The target is a universal stress protein from Amylibacter sp. SFDW26.

Target sequence: MTMYSKILIPIAPDHLGHVAAALELAEVLRAKDGKIILMSAIEAAPAHMQSHMPDDYLIKEKAEAVAKLQKDADGHGNTEVMVVTGKPSGSILEHAKLTNSDCIIIGSHKPDYMDYFIGSTAARVVRHAQCSVHVIR

Starting nanobody, numbered sequentially like the target: QVQLQESGGGLVQAGGSLRLSCAASGSDISNEPAGWYRQAPGKQREFVAISDGPRLVYAGSVKGRFTISRDNAKNTVYLQMNSLEPEDTAVYYCNVLINYIYYWGQGTQVTVSA

The two are predicted to dock like this:
């Protein structure tokens, strides 16, 4: 049985506040003093839309994500929050390396959508991660 | 290890004012993004104000009434709260972003009576 020292849990922006299953799994998988990092990647608006956005829209969007993730992190020891700007799969892979995470727990897709766009982040992470990946269905 | 300590909370009548302080120790936070968040019982935590370099950003519900500021000599972030309303009742938390990780204080209670 593998016990991980640092587990990265990426949460899509539309799933913020709905992380209980991933956190429960992380508690089972982590070593005694293992760290959990709840992460979300916020994409900037497409370039042609940015001129129509308030100047501070990314700061506000990130602040809202921080608030939601911190609520989920409360009640779990040694759990930290990370919110970055960038594309989902690239940000997950980059920050798994930067934090020296030895496990990623990621959702595969949303049940109420049929298209593979929801699942493409998980597929890229599984394909390219240099650590263990647990996919929650 | 960064540690944050909030103070200045309390009971105040509607229309009143309070100033919250967030004193940091263990690291200089002068150039780090800092913010105030609040959580009322049974509600989601929400951002209140963010100081990030030259930018000051406020939640719509507090804009014009609350002001975030800093005293870098004291390694402290402030929230000046004016024209308080009962809906502002919450535990107020400060945070600082250092190397991608958010560090939080323990919170200070603000209660606004009608």
């Amino acid at each position: 049985m593998t016990m991980y020292s640092k587990i990265l849990i990426p949460i899509a922006p539309d799933h913020l506040g709905h992380v209980a299953a991933a956190l429960e799994l992380a508690e089972v998988l982590r070593a005694k003093d293992g760290k959990i990092i709840l992460m979300s990647a916020i994409e900037a608006a497409p370039a042609h839309m940015q001129s129509h956005m308030p100047d501070d829209y990314l700061i506000k969007e990130k602040a809202e994500a921080v608030a939601k993730l911190q609520k989920d992190a409360d009640g779990h020891g040694n759990t930290e929050v990370m919110v970055v700007t960038g594309k989902p799969s690239g940000s997950i892979l980059e920050h798994a390396k930067l934090t020296n995470s030895d496990c990623i727990i990621i959702g595969s897709h949303k049940p109420d959508y049929m298209d593979y766009f929801i699942g493409s982040t998980a597929a890229r992470v599984v394909r390219h991660a240099q650590c263990s990946v647990h996919v929650i269905r | 290890q960064v540690q944050l300590q909030e103070s200045g909370g309390g009971l105040v009548q509607a229309g009143g004012s309070l100033r919250l302080s967030c004193a940091a120790s263990g690291s200089d936070i002068s150039n780090e993004p800092a913010g105030w968040y609040r959580q009322a019982p049974g509600k989601q935590r929400e951002f209140v104000a963010i100081s990030d370099g030259p930018r000051l950003v406020y939640a719509g519900s507090v804009k014009g009434r609350f002001t975030i500021s800093r005293d870098n000599a004291k390694n402290t972030v402030y929230l000046q709260m004016n024209s308080l309303e009962p809906e502002d009742t919450a535990v107020y938390y400060c945070n600082v972003l250092i190397n991608y990780i958010y560090y939080w204080g323990q919170g200070t209670q603000v209660t606004v009576s009608a």

All structures here are computer models, and every binding outcome is predicted from them rather than measured.

## P33T + P54T

In the starting nanobody, our first reference, neither P33 in CDR1 nor P54 in CDR2 steadily touches the target. Where does P33T + P54T stand in predicted binding?

Ahead of the reference. Neither threonine makes steady contact, but nanobody Y102 gains a backbone hydrogen bond with target V81, and nanobody R55 and I101 now pack on target D55 and M82, respectively. Removing the rigid prolines may let the loops settle better, though their separate effects are unknown. This mutant becomes the reference.

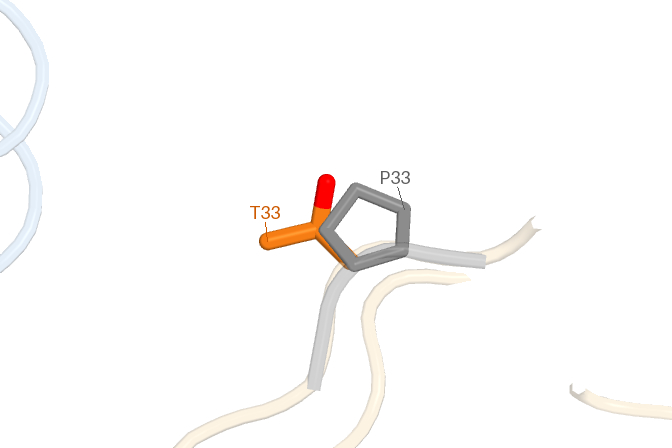
P33T, with no target residue near enough to draw; close-ups show old side chains in gray, new ones in orange and target residues in blue. Each close-up shows one of several predicted models, with close polar atoms joined by dashes; the text counts only contacts that most of the models share.

## I101L

I101, in CDR3, lies against E80 and M82 on a target strand. Is I101L a predicted improvement or a regression?

Neither; it performs on par. Leucine keeps both contacts, although nanobody Y102 loses its backbone bond to target V81. A similarly sized aliphatic side chain seems to serve equally well. The reference keeps I101.

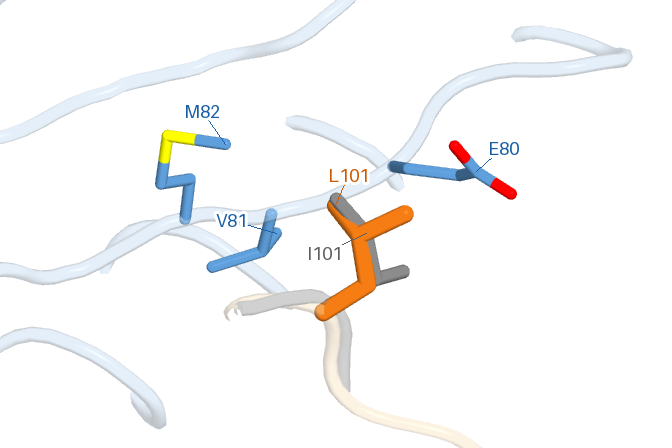
I101L beside target E80, V81 and M82.

## Y103F

Y103, in CDR3, has no lasting contact with the target. Does Y103F compromise binding in the model?

No, predicted binding is intact. Phenylalanine also stays clear of the target, so the missing hydroxyl probably had no role there. The reference is unchanged.

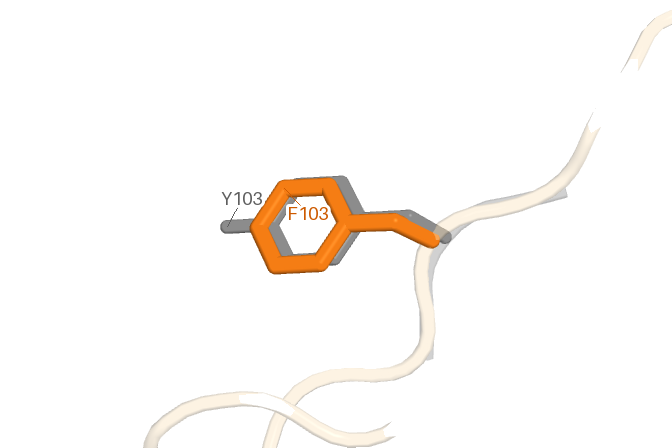
Y103F, with no target residue close enough to show.

## I50D

I50, in CDR2, rests on I59 and A63 of a target helix. Where does the model place I50D?

Far behind the reference, with no reliable binding pose. Pressing a charged carboxylate against two nonpolar residues would cost its hydration and give little back, which likely explains the drop. I50 stays.

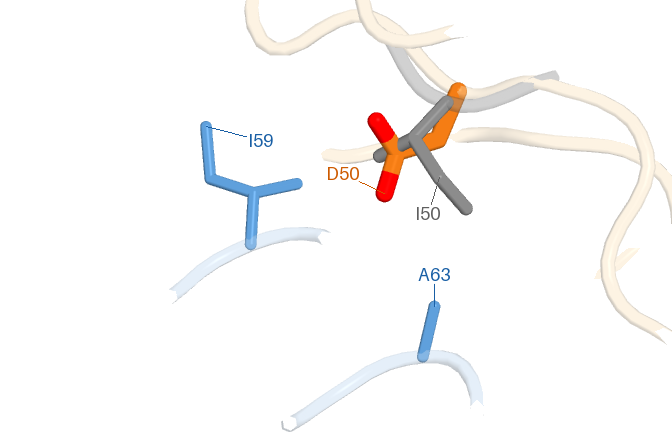
I50D laid onto the earlier design's pose, beside target I59 and A63.

## D52E + Y103F

D52, in CDR2, touches target I59, while Y103 has no steady partner. Is D52E + Y103F expected to be an improvement or a regression?

Neither; the two designs are about even. The longer E52 keeps the I59 contact and reaches target K62 to form a salt bridge, while F103 stays off the interface. The contacts don't explain why the bridge brings no gain here. Neither mutation is kept.

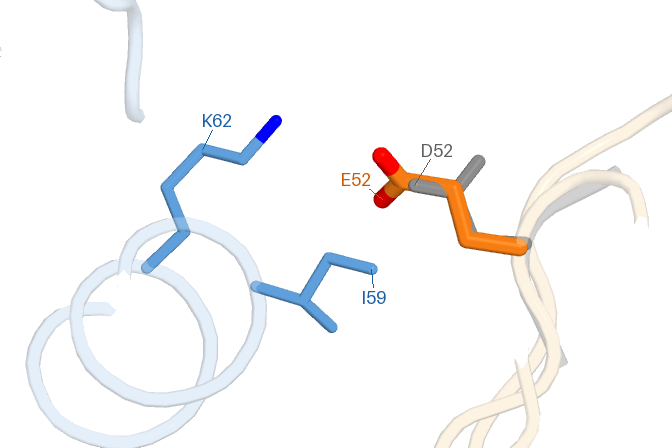
D52E with target I59 and K62.

## R55Q

R55, in CDR2, packs on target D55 and I59 and hydrogen-bonds to the backbone of that aspartate. Does R55Q compromise predicted binding?

No, it holds steady. Glutamine retains only the I59 contact, suggesting that the arginine's charge and its hold on target D55 add little. The reference stands.

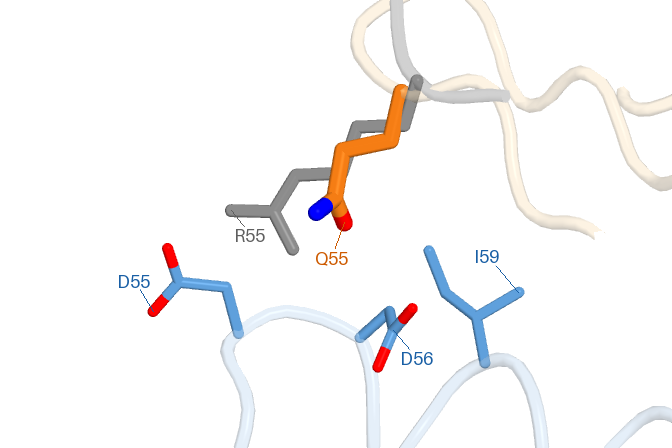
R55Q near target D55, D56 and I59.

## R55T + N99S + Y102V + Y103F

Nanobody R55 contacts target D55 and I59. In CDR3, Y102 packs on target V66 and V81 and shares a backbone bond with V81, while N99 and Y103 make no steady contact. How does R55T + N99S + Y102V + Y103F compare in predicted binding?

It comes out ahead. T55 keeps only I59, S99 grazes target M82, F103 stays clear, and V102 preserves the tyrosine's contacts. Nanobody Y100 gains a backbone bond with target V83, while framework R45 loses its salt bridge to target D74 and framework F47 leaves target E64.

Valine favors extended backbones and may help CDR3 pair with the target strand, but no single mutation can take the credit. All four enter the reference.

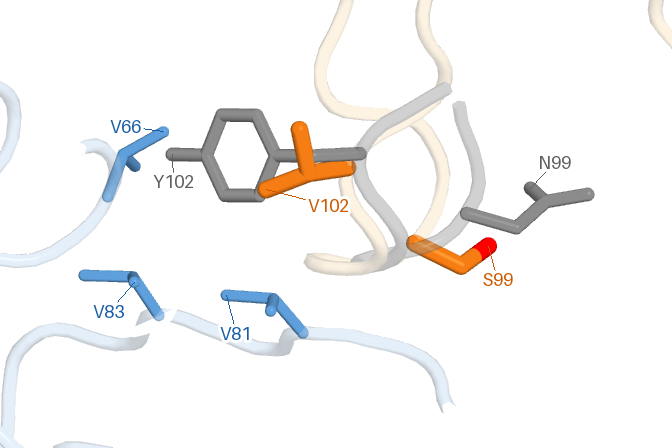
Y102V and N99S with target V66, V81 and V83.

## I101Y

Nanobody I101 still sits on target E80 and M82. Does the model make I101Y an improvement or a regression?

A large regression. Tyrosine keeps both contacts and adds target I37, while nanobody L97 picks up target K62, so lost contacts don't explain it. Since leucine was tolerated, the bulkier ring may fit this site awkwardly. I101 remains.

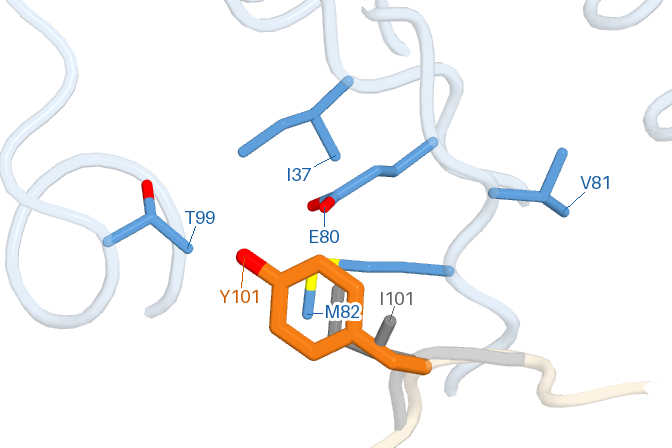
I101Y among target I37, E80, V81, M82 and T99.

## I101P

The same isoleucine, on target E80 and M82, lies between the two CDR3 residues that bond to the strand's backbone. Is I101P predicted to compromise binding?

Yes, severely. Proline still touches E80 and M82, but nanobody Y100 loses its backbone bond to target V83 and its packing on V84 and H95. Proline's constrained backbone probably bends the segment and dislodges its neighbor. The mutation is dropped.

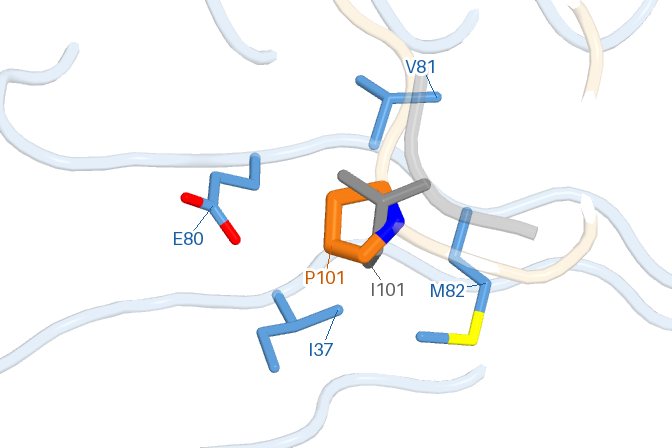
I101P beside target I37, E80, V81 and M82.

## N95F + Y100D

In CDR3, N95 only brushes target V66, while Y100 packs on target V84 and H95 and bonds to the V83 backbone. Where does N95F + Y100D fall in predicted binding?

Behind the reference. F95 packs on V66, and D100 keeps the backbone bond and V84 but loses H95. Nanobody T55 and L97 gain packing on target D56 and V83, respectively, while framework Y37 stops packing on target A63 and V66, and I101 leaves target E80.

Aspartate may cover the tyrosine's site poorly, or F95 may crowd Y37; the pair cannot be separated. Neither is kept.

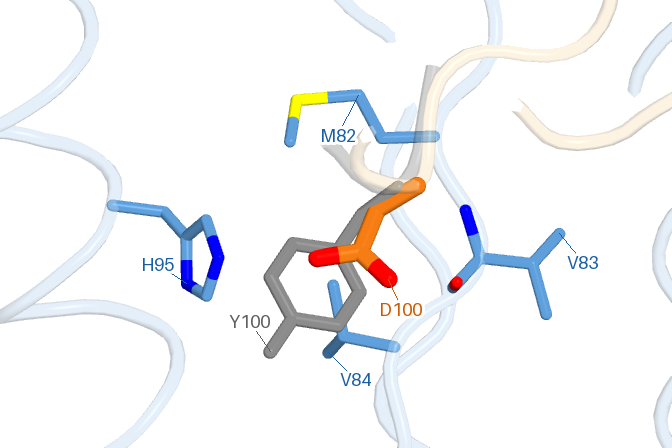
Y100D with target M82, V83, V84 and H95.

## V57E + L97V + Y100L + I101F

V57, in CDR2, contacts target D56, I59 and K60. In CDR3, L97 skims target V83, Y100 engages V83, V84 and H95, and I101 covers E80 and M82. Is V57E + L97V + Y100L + I101F a computed improvement or a regression?

A steep regression, and the model finds no dependable pose. A negative charge near target D56, a lost ring at 100 and an added ring at 101 are all plausible causes, but none is isolated. The reference holds.

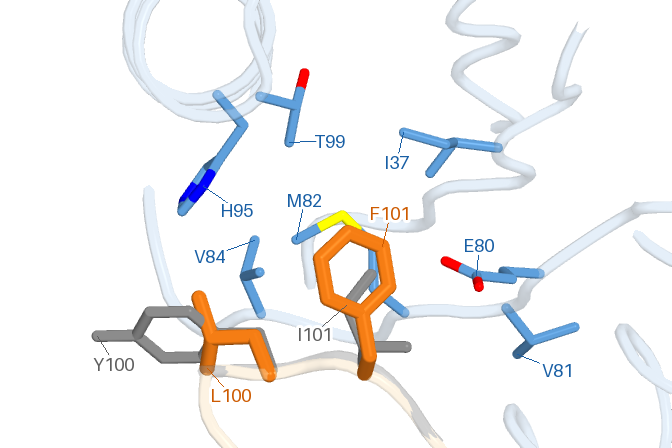
Y100L and I101F near target I37, E80, V81, M82, V84, H95 and T99.

## Y100L + V102F

Nanobody Y100 packs on target V84 and H95, and V102 on V66 and V81; each also makes a backbone bond to the strand. Does Y100L + V102F compromise modelled binding?

Yes, by a wide margin. L100 touches M82 and V84 but not H95, F102 keeps its packing, and both backbone bonds disappear. Nanobody I101 also leaves M82. Framework R45 and F47 gain contacts, including the salt bridge from R45 to target D74, but these apparently cannot make up for the lost strand pairing. Both mutations are discarded.

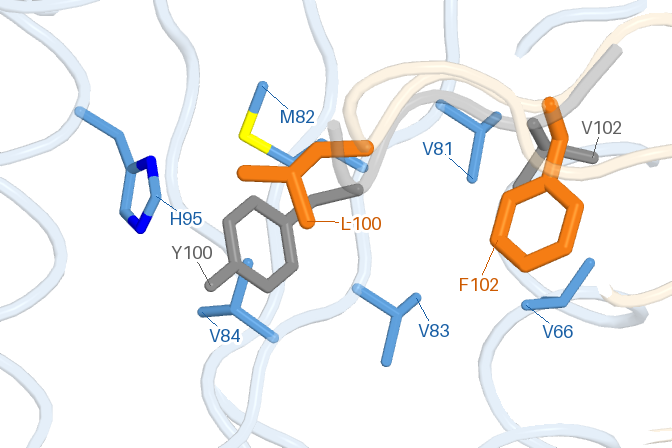
Y100L and V102F with target V66, V81, M82, V83, V84 and H95.

## D52E

Nanobody D52 touches target I59. Where does D52E alone stand against the current reference in the prediction?

Ahead of it. Glutamate keeps I59 and forms the salt bridge with target K62, while framework F47 regains target E64. The extra methylene likely brings the charge within the lysine's reach. That bridge gave no gain earlier, so its value may depend on the mutations adopted since. This mutant is the new reference.

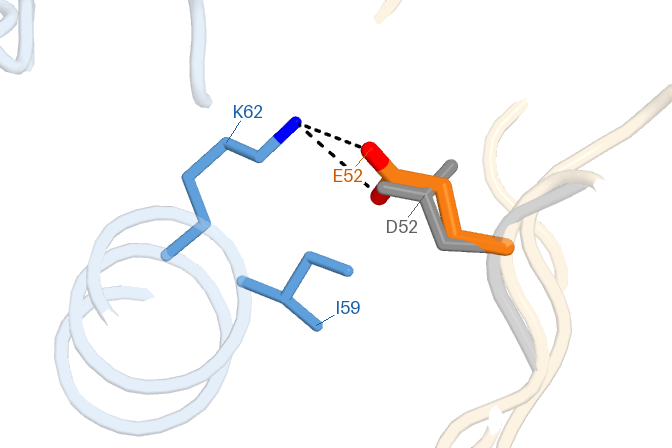
D52E alongside target I59 and K62.

## T55S + V102Y

Nanobody T55 rests on target I59, and V102 packs on V66 and V81 while bonding to the V81 backbone. Is T55S + V102Y a predicted improvement or a regression?

A regression. Serine hardly reaches I59. Tyrosine keeps the packing, but both backbone bonds to the strand vanish, as do the hydrogen bond from framework Y37 to target A63 and the contact of I101 with target M82. Tyrosine did bond to V81 in an earlier design, so it may strain the pairing without forbidding it; serine may contribute too. T55 and V102 stay.

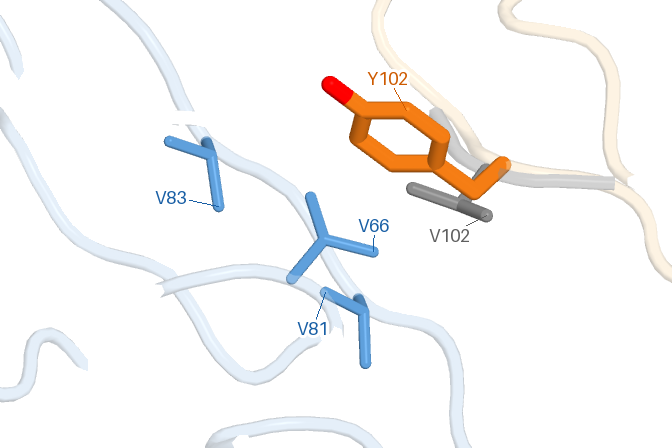
V102Y with target V66, V81 and V83.

## E52D + Y100R

Nanobody E52 touches target I59 and pairs with K62, while Y100 holds target V83, V84 and H95. Does E52D + Y100R compromise binding in the model?

Yes, heavily. D52 has no steady contact, and framework F47 loses target E64. R100 packs on V84 and H95 and hydrogen-bonds to H95, but lacks the backbone bond to V83. Reversing D52E only undoes a moderate gain, so the flexible, charged arginine probably adds to the loss. The reference is retained.

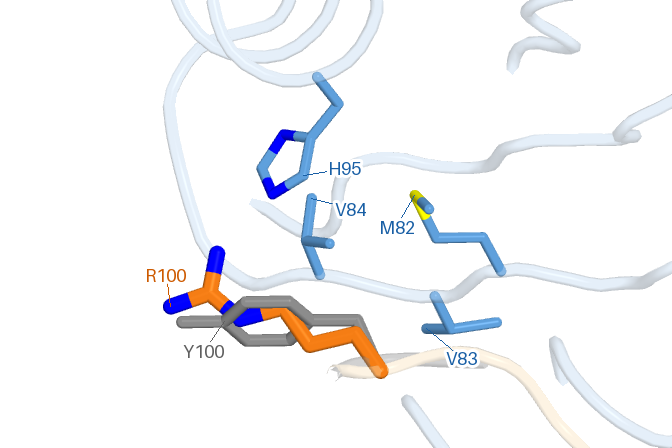
Y100R beside target M82, V83, V84 and H95.

## Y100F

Nanobody Y100 lays its ring on target V84 and H95 and bonds to the V83 backbone. Where does Y100F stand in predicted binding?

Level with the reference. Phenylalanine preserves all three interactions, suggesting that the ring matters and the hydroxyl is dispensable. The reference keeps Y100.

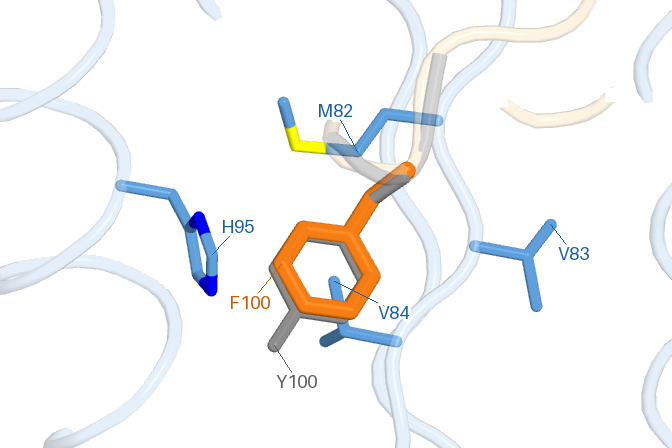
Y100F with target M82, V83, V84 and H95.

## What the predictions favor

The best design carries P33T + D52E + P54T + R55T + N99S + Y102V + Y103F. It has a confidently modelled interface and is predicted to bind far better than the start.

Final sequence: QVQLQESGGGLVQAGGSLRLSCAASGSDISNETAGWYRQAPGKQREFVAISEGTTLVYAGSVKGRFTISRDNAKNTVYLQMNSLEPEDTAVYYCNVLISYIVFWGQGTQVTVSA

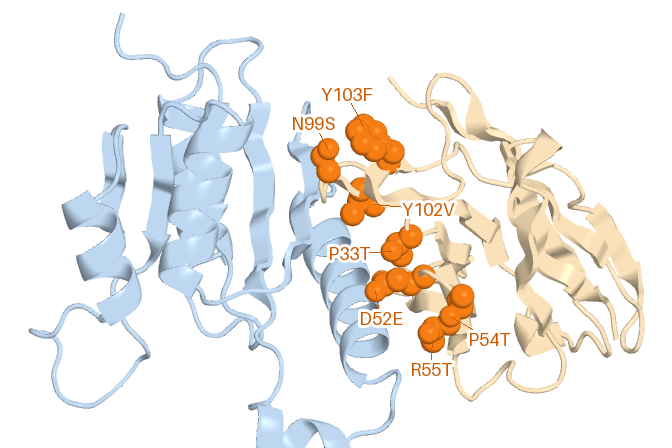
The final complex, with the target pale blue, the nanobody pale orange and side chains that differ from the start as orange spheres.

Along the target strand from E80 to V84, the predictions favor backbone pairing by nanobody residues 100 and 102. They prefer tyrosine or phenylalanine at 100, against target V84 and H95, and isoleucine or leucine at 101, over E80 and M82. Valine appears to suit 102, against V66 and V81, though it was never tested alone.

On the target helix, they favor nonpolar I50 against I59 and A63 and, in the final background, glutamate at 52 reaching K62. Nanobody V57 and framework Y37, Q44, F47 and W104 complete the modelled contact from target D56 to K71. Position 55 need not be charged, and 103 accepts tyrosine or phenylalanine.

The predictions argue against aspartate at 50 and against proline or tyrosine at 101. With less certainty, since these came in combinations, they also disfavor removing the ring at 100 or enlarging valine at 102.